Side-chain swaps in a nanobody against an RH1 domain-containing protein

The target, from an RH1 domain-containing protein of Sedentaria: MASETDTLSPVDVYDIAATIGKEFEKIIDNYGPEAVTELMPKIITVLEHLEILSNNNQKENAEISELRFSIERLQADKKAKHEERMKYEKVCSSN

The starting nanobody (VHH): QVQLVESGGGLVQAGGTLKLSCAASGSISSIITMAWYRQAPGKQRELVASIDIRGTTTYADSVKGRFTISKDNAENTLYLRMNSLKPEDTAVYYCKAWGFGGRGLDFYWGQGTQVTVSS

Here is the predicted structure of the unmutated complex.
């Protein structure tokens, strides 16, 4: 993930969980389930925190993008109205 | 694949008691942890209580001493007994499970059950 490597998305959390789960399965196959009984709930707590944070971050980023778009639109409208006024004032002065 | 269905919500007076149930079906032997979450109108979803395969439980500070999480492995059902209910406990309550799935470790949500506490 190019620029997305700086942003943890909910999908990234799903992929991390999948990878960790596969490693747990390997350990269980080699050493039995007791080898991970204490670790699994702790890792799941971390994954739950990551899921919550990634969802909040995604929501904030969407809100920021909406606000930036609104600002750009308002700035463009302000510039267009200013340029239109200058054209009108220039025409009126020439007369 | 795990399916979770909540029940037991409803309207109750402050100080009352409710018991929520979450019936699990599908690949239930793969479940490692289960939890109750809640979401009040206009608020973020928050963890209420959790229980893992060792029977270890956790509780949010706001519900400690009033709520009890438990599970019945024979019936594959998660419970939340809610005593001394307050209007602040009004929310949609969700069941969540983590377990092994086809991709490795997965999680599943129920659809939710409404709890309304009137003063």
């Amino acid at each position: 993930m190019a620029s997305e490597t700086d942003t943890l998305s909910p999908v990234d959390v799903y992929d991390i969980a999948a990878t960790i789960g596969k490693e747990f399965e390997k350990i269980i196959d080699n050493y039995g389930p007791e080898a991970v009984t204490e670790l699994m709930p702790k890792i799941i707590t971390v994954l739950e925190h990551l899921e919550i944070l990634s969802n909040n971050n995604q929501k904030e980023n969407a809100e920021i993008s909406e606000l930036r778009f609104s600002i750009e639109r308002l700035q463009a409208d302000k510039k267009a109205k200013h340029e239109e006024r200058m054209k009108y004032e220039k025409v009126c002065s020439s007369n | 694949q795990v399916q979770l269905v909540e029940s037991g919500g409803g309207l109750v007076q402050a100080g009352g008691t409710l018991k929520l149930s979450c019936a699990a079906s599908g690949s239930i032997s793969s479940i490692i942890t289960m939890a109750w979450y809640r979401q009040a109108p206009g608020k973020q979803r928050e963890l209420v209580a959790s229980i893992d395969i060792r029977g270890t439980t956790t509780y949010a500070d706001s519900v400690k001493g009033r709520f009890t999480i438990s599970k019945d492995n024979a019936e594959n059902t998660l419970y939340l007994r809610m005593n001394s209910l307050k209007p602040e406990d009004t929310a949609v309550y969700y069941c969540k499970a983590w377990g092994f799935g086809g991709r490795g470790l997965d999680f599943y949500w129920g659809q939710g059950t409404q709890v309304t506490v009137s003063s």

The site is helical, with a nonpolar patch around target Ala17, Gly21, Phe24, Met40 and Ile44 bordered by acidic residues. The binder's CDR3 loop covers the patch with Trp98, Phe100 and Leu105, joined by Ile32 and Thr33 of CDR1, while CDR2 lies near target Thr37 and Pro41. Numbering is sequential along each chain, not by an antibody scheme. All complexes are modeled, and the outcomes drawn from them are predictions, not measurements. Each variant is built on and compared with the baseline, the best design so far.

The predicted effect of Leu105Gly + Phe107Tyr on binding is strongly detrimental. In the baseline, Leu105 rests against target Ala17, Gly21 and Ile44, and Phe107 against target Tyr14 and Glu51. The variant cannot be placed reliably on the target. Glycine plausibly leaves the patch uncovered, though the tyrosine may also contribute.

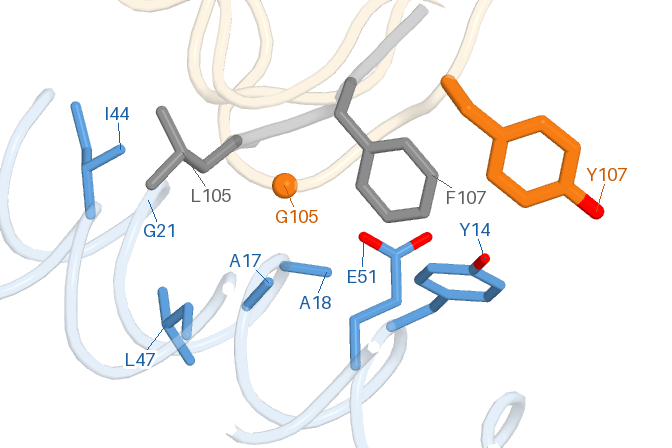
Leu105Gly + Phe107Tyr near target Tyr14, Ala17 and Ile44, with old side chains gray, new ones orange and target residues blue. In every panel, a dashed line is a polar contact in that particular model; some don't hold up in repeat predictions, and the text doesn't count them.

Following Asp52Val + Arg103Leu + Leu105Met, the binder is expected to bind much more weakly. The swaps remove Arg103's salt bridge to target Asp15, replace the aspartate touching target Pro41 and put a more flexible chain on the patch. No dependable complex emerges to show which matters most.

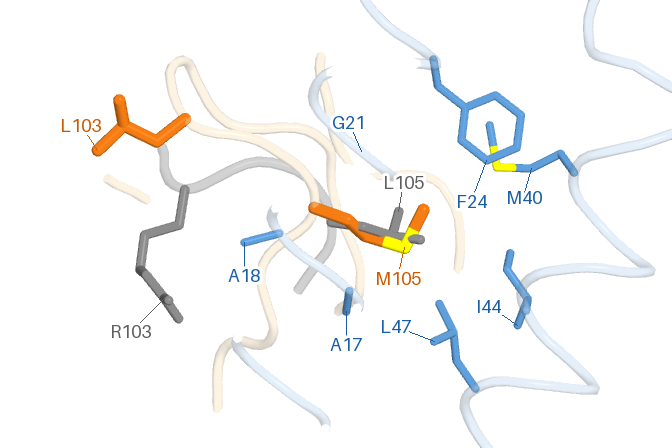
Leu105Met + Arg103Leu beside target Ala17, Ala18 and Gly21.

The Asp52Ser + Arg54His + Gly104Ile variant is predicted to bind far more weakly than the baseline. Arg54 originally pairs with target Glu38, and Gly104 just grazes target Ala18, Gly21 and Lys22. The new arrangement is uncertain, but a branched isoleucine may not fit so close to the helix.

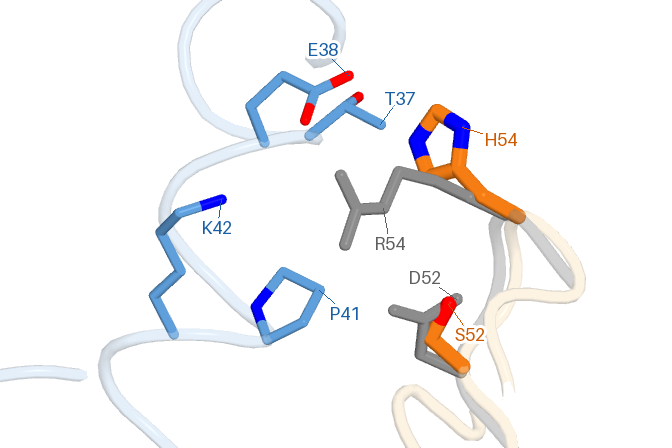
Arg54His + Asp52Ser, overlaid on the baseline pose, near target Thr37, Glu38 and Pro41.

If the binder takes on Gly104Ser + Asp106Thr, its engagement with the target is expected to be severely impaired. No clear binding mode remains, although Asp106 has no stable target contact to lose and Gly104 only marginal ones. The contacts do not explain this; a change in loop shape might.

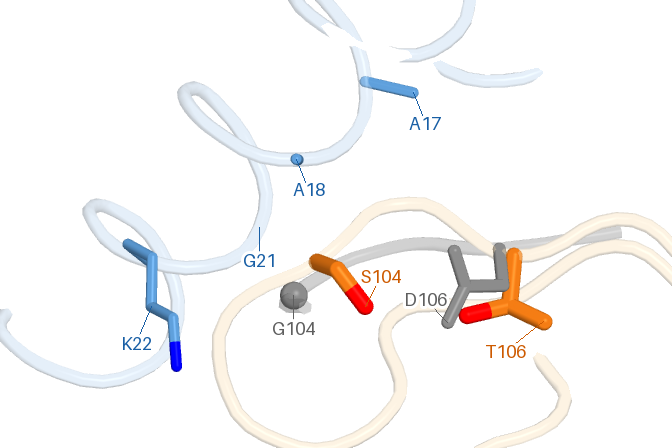
Gly104Ser + Asp106Thr, overlaid on the baseline pose, near target Ala18, Gly21 and Lys22.

The computed effect of Thr33Ser + Leu105Glu + Phe107Met is highly unfavorable. Binder Thr33 and Leu105 both touch target Ile44 in the baseline, whereas the variant has no trustworthy placement. Burying a glutamate's charge on nonpolar surface is a likely cost, inseparable here from the other swaps.

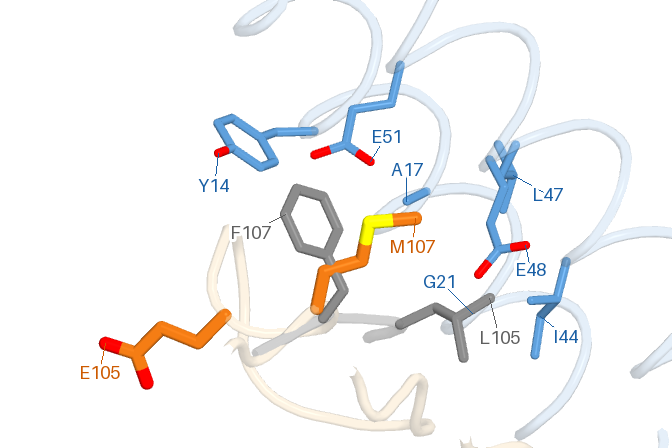
Leu105Glu + Phe107Met, overlaid on the baseline pose, with target Tyr14, Ala17 and Ile44.

After Ile53Arg + Gly104Tyr + Leu105Arg, predicted binding is much weaker. Binder Ile53 only brushes target Thr37 and Met40 beforehand, and the new contacts cannot be assigned. Adding a ring at 104 and a charge at 105 probably disturbs the close fit of CDR3 against the helix.

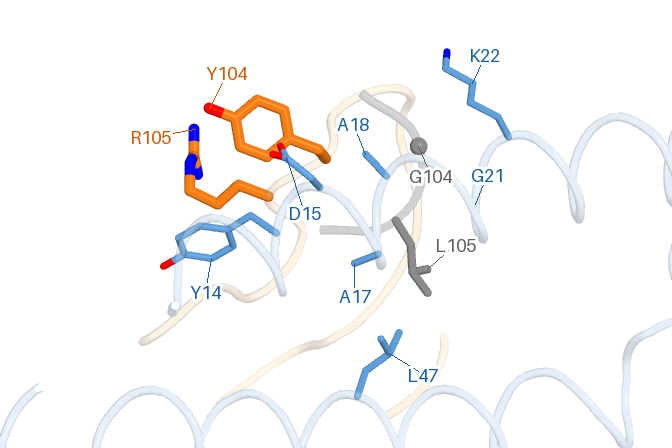
Leu105Arg + Gly104Tyr, overlaid on the baseline pose, with target Ala17, Ala18 and Gly21.

The Arg54Ser + Phe100Leu + Leu105Phe variant is predicted to bind more strongly than the baseline, and it becomes the new one. Phe105 keeps the backbone-to-backbone hydrogen bond with target Ala17 and the leucine's packing partners, and also reaches target Ile20, Phe24, Met40 and Leu47. The smaller Leu100 retains target Gly21 and Glu25 but gives up Phe24, Ile28 and Met40. Ser54 loses the salt bridge to target Glu38. Elsewhere, binder Ile32 gains target Pro41, and the Gly104 backbone hydrogen-bonds to target Glu25. An aromatic ring seems to cover the patch better from 105 than from 100, though this variant isolates none of its swaps.

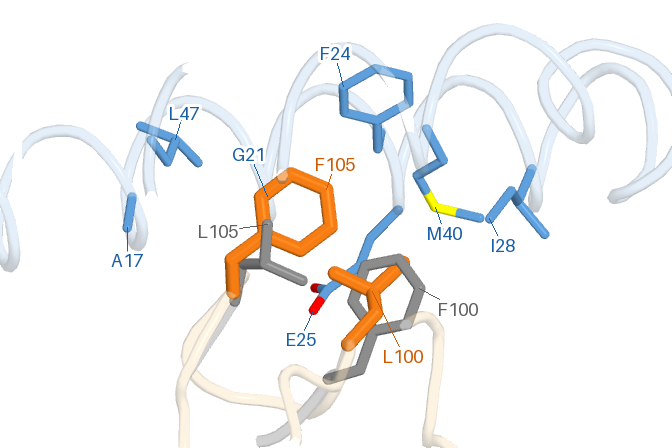
Leu105Phe + Phe100Leu against target Ala17, Gly21, Phe24 and Met40.

With Thr33Arg + Phe107Leu, engagement is expected to be roughly preserved, and the baseline stays. Thr33 simply packs against target Pro41 and Ile44, whereas Arg33 hydrogen-bonds to target Thr45 and the Pro41 backbone and forms a salt bridge with Glu48. However, binder Tyr37 loses its hold on that glutamate, Leu107 keeps target Tyr14 but not Glu51, and Phe105 loses target Leu47. Gains and losses appear to cancel.

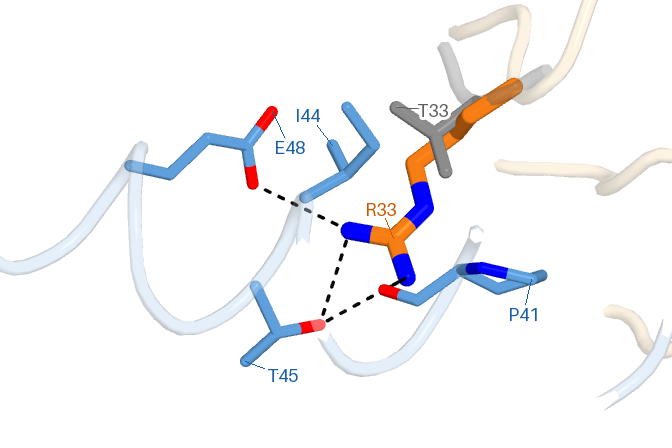
Thr33Arg with target Pro41, Ile44, Thr45 and Glu48.

The modeled effect of Ile32Arg + Ser54Thr is strongly detrimental. Ile32 lies against target Met40, Pro41 and Ile44, and arginine keeps only Met40. Thr54 adds just a glancing contact with target Thr37, while the bond from Gly104 to target Glu25 disappears. A long, charged chain seems a poor replacement for compact nonpolar packing at 32.

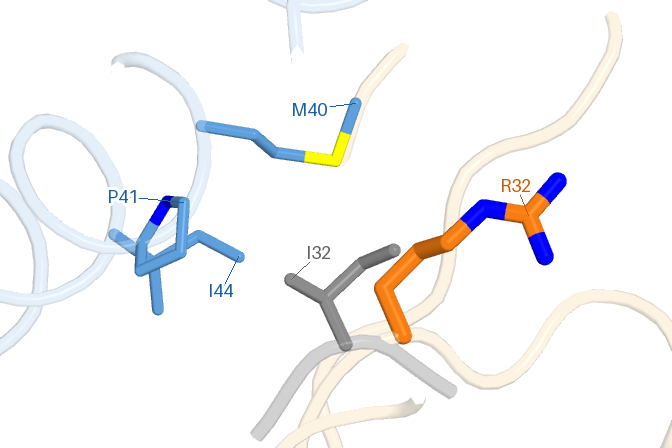
Ile32Arg beside target Met40, Pro41 and Ile44.

Following Leu100Phe + Gly104Ala + Phe105Leu, the binder is predicted to bind far more weakly. The swaps remove Phe105's broad packing, and no convincing complex forms. Because the starting design docks with Phe100 and Leu105, suspicion also falls on the methyl group added at 104, although Arg54 is now absent too.

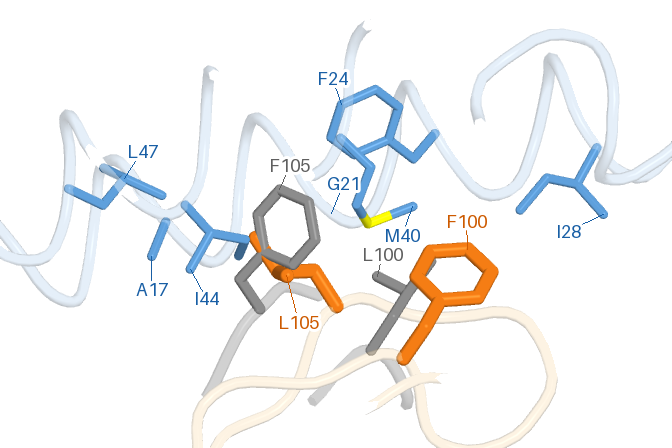
Phe105Leu + Leu100Phe with target Phe24, Ile28, Met40 and Ile44.

The Lys96Tyr + Phe107Trp variant is expected to show much weaker binding than the baseline. Lys96 forms salt bridges with target Glu48 and Glu51, which a neutral tyrosine cannot replace, and tryptophan may crowd the space by target Tyr14. Both explanations are inferences, since the variant's position is unresolved.

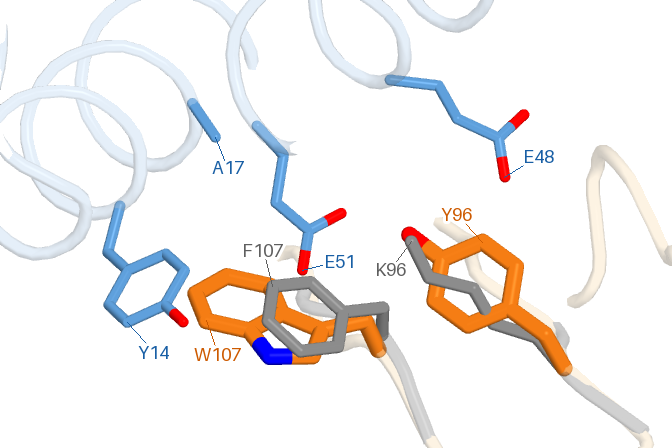
Phe107Trp + Lys96Tyr, overlaid on the baseline pose, near target Tyr14, Glu48 and Glu51.

If the binder takes on Gly101Arg + Gly104Asn, its modeled engagement is badly impaired. Both glycines sit by target Glu25, with Gly104 bonded to it through the backbone. Arginine might seem suited to that acidic neighbor, yet the variant finds no reliable fit, perhaps because the loop needs glycine's conformational freedom at 104.

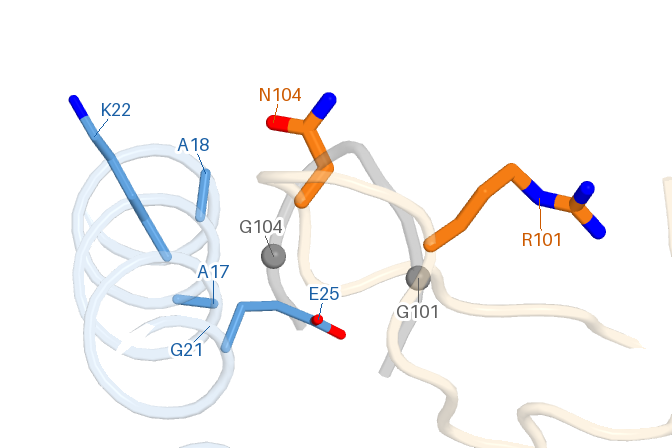
Gly104Asn + Gly101Arg near target Gly21, Lys22 and Glu25.

The predicted effect of Ser54Gly + Leu100Gly + Gly104Arg is very unfavorable. Ser54 has no lasting contact to lose, but Leu100 covers target Gly21 and Glu25. Removing that side chain while crowding position 104 could explain why the variant lacks a well-defined complex.

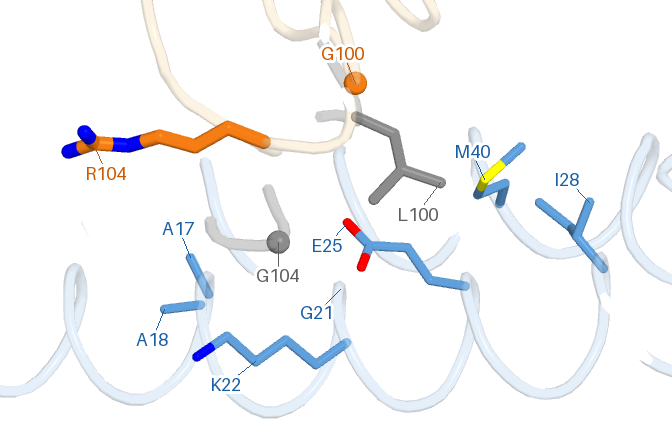
Gly104Arg + Leu100Gly, overlaid on the baseline pose, with target Gly21, Lys22 and Glu25.

After Ile32Lys + Thr33Ser + Phe105Tyr, the binder is expected to hold the target much more weakly. All three original residues touch target Ile44, and their replacements cannot be located with confidence. The lysine charge and tyrosine hydroxyl both bring polarity to a surface that probably offers little to repay their loss of water.

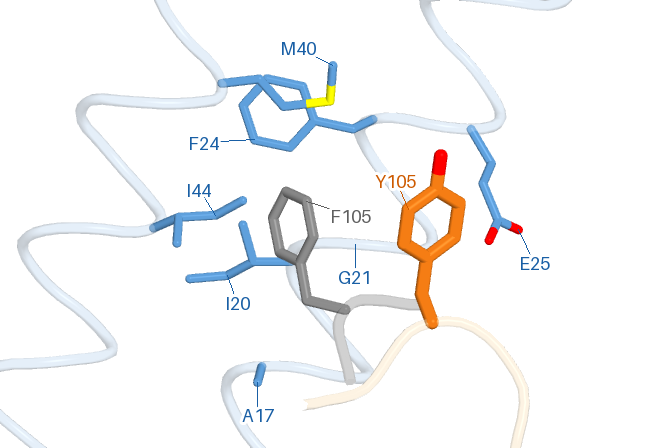
Phe105Tyr, overlaid on the baseline pose, among target Ile20, Phe24, Met40 and Ile44.

The Ile32Tyr + Gly102His variant is predicted to fall far below the baseline in binding. Gly102 only skims target Lys22 and Glu25, while Ile32 fits against target Met40, Pro41 and Ile44. Tyrosine may be too large there, or histidine may disturb CDR3; no credible pose is available to decide.

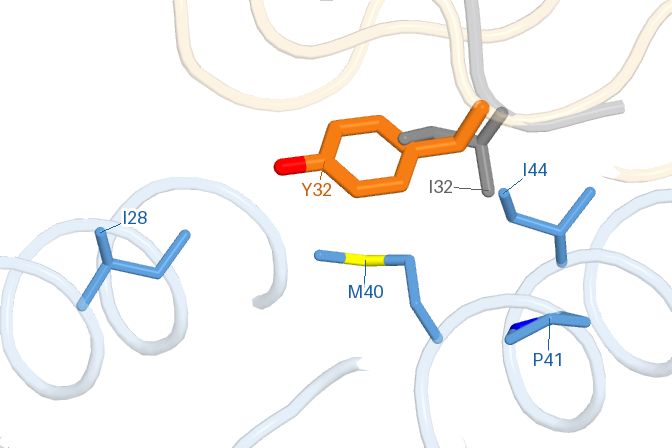
Ile32Tyr near target Ile28, Met40, Pro41 and Ile44.

With Ser54Gly + Gly104Ser + Phe105Tyr, engagement is expected to be greatly reduced. The swaps alter the residues whose backbones bond to target Glu25 and Ala17, and the docking becomes uncertain. A hydroxyl on the ring at 105 is again a plausible burden, but so is a side chain at 104.

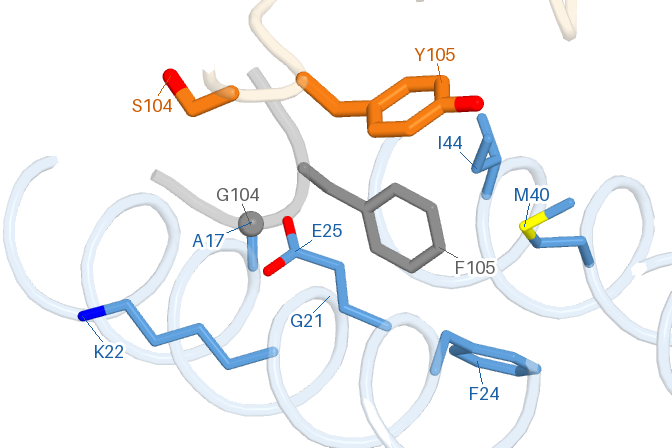
Phe105Tyr + Gly104Ser, overlaid on the baseline pose, with target Ala17, Phe24 and Glu25.

The computed effect of Gly102Tyr + Phe105Leu is detrimental. Leu105 keeps the backbone bond to target Ala17 but no longer reaches Ile20, Met40 or Leu47. Tyr102 gains a backbone hydrogen bond to target Lys22 and Leu100 picks up target Phe24, while Gly104 loses its bond to target Glu25. The gains apparently fall short of replacing the ring's packing.

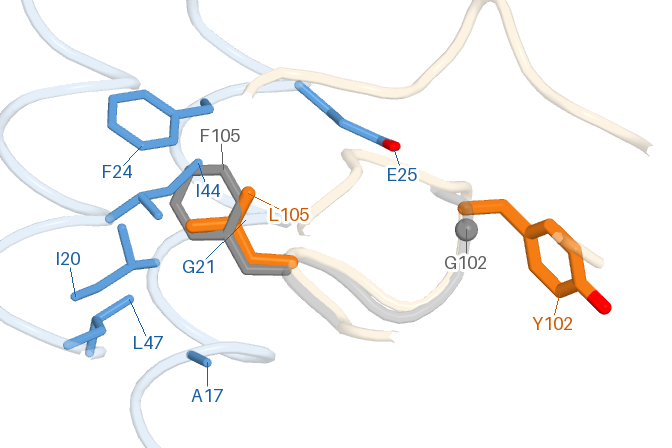
Phe105Leu + Gly102Tyr with target Ile20, Phe24, Glu25 and Leu47.

Following Ala35Thr + Gly101Phe, the binder is predicted to bind more strongly, and both swaps enter the baseline. Position 35 only grazes target Glu48 before and after, and Phe101 has no consistent contact where glycine brushed target Glu25. The gains lie elsewhere: binder Ile53 now meets target Thr37 and Phe105 reaches target Ile43, although Thr33 loses target Pro41. The swapped residues' own contacts do not explain the improvement, which may reflect a small shift in how the loops sit.

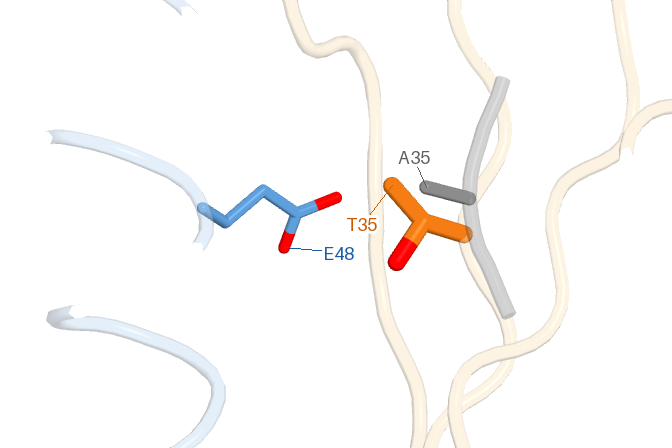
Ala35Thr beside target Glu48.

The Leu100Ile + Gly102Ala variant is expected to bind far more weakly than this baseline. Leu100 here touches target Gly21, Glu25 and Met40, whereas isoleucine keeps only Met40, and Ala102 makes no regular contact. The backbone bonds from Gly104 to target Glu25 and from Phe105 to target Ala17 are lost, though Phe105 now bonds to target Glu25 and Trp98 to target Glu48. Branching next to the backbone at 100, or the added methyl at 102, may shift the loop along the helix.

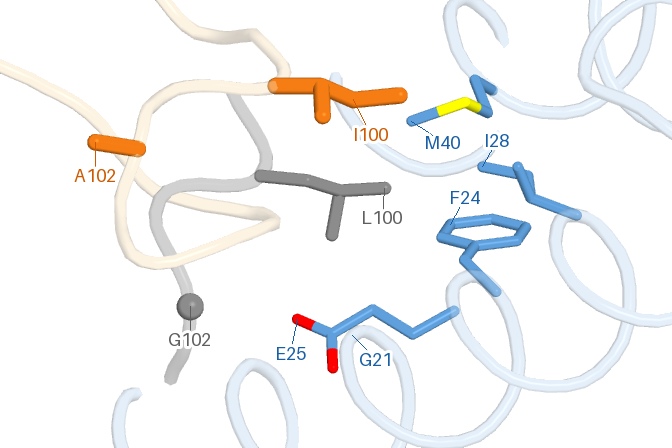
Leu100Ile + Gly102Ala near target Gly21, Glu25 and Met40.

The best design overall carries Ala35Thr + Arg54Ser + Phe100Leu + Gly101Phe + Leu105Phe. Its modeled interface is confident, and its predicted binding is far better than that of the starting nanobody.

Its sequence: QVQLVESGGGLVQAGGTLKLSCAASGSISSIITMTWYRQAPGKQRELVASIDISGTTTYADSVKGRFTISKDNAENTLYLRMNSLKPEDTAVYYCKAWGLFGRGFDFYWGQGTQVTVSS

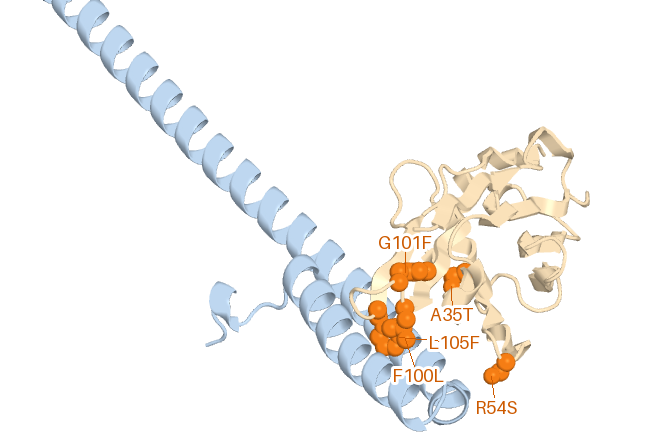
The final complex, with the target pale blue, the binder pale orange and side chains that differ from the start as orange spheres.

The predictions favor a binder that covers the nonpolar patch with phenylalanine at 105, its ring among target Ile20, Phe24, Met40, Ile43, Ile44 and Leu47 and its backbone bonded to target Ala17. Around it they favor leucine at 100, a compact nonpolar isoleucine at 32 and glycine at 104, whose backbone bonds to target Glu25. Binder Trp98, never varied, adds aromatic packing on target Ile44 and Leu47. At the acidic edge, the positive binder Lys96 pairs with target Glu48 and Glu51, binder Tyr37 hydrogen-bonds to Glu48, and binder Phe107 rests on target Tyr14, where leucine also appears tolerable. Binder Thr35 and Phe101 help as a pair, probably indirectly, and the salt bridge from position 54 can be given up.

The predictions disfavor charged or hydroxyl-bearing side chains at 32 and 105, smaller side chains at 105, and changes that pull the CDR3 backbone away from the helix. Every variant that replaces Gly104 fares far worse. Because the swaps always come in groups, these preferences describe patterns across variants and are not isolated effects of single residues.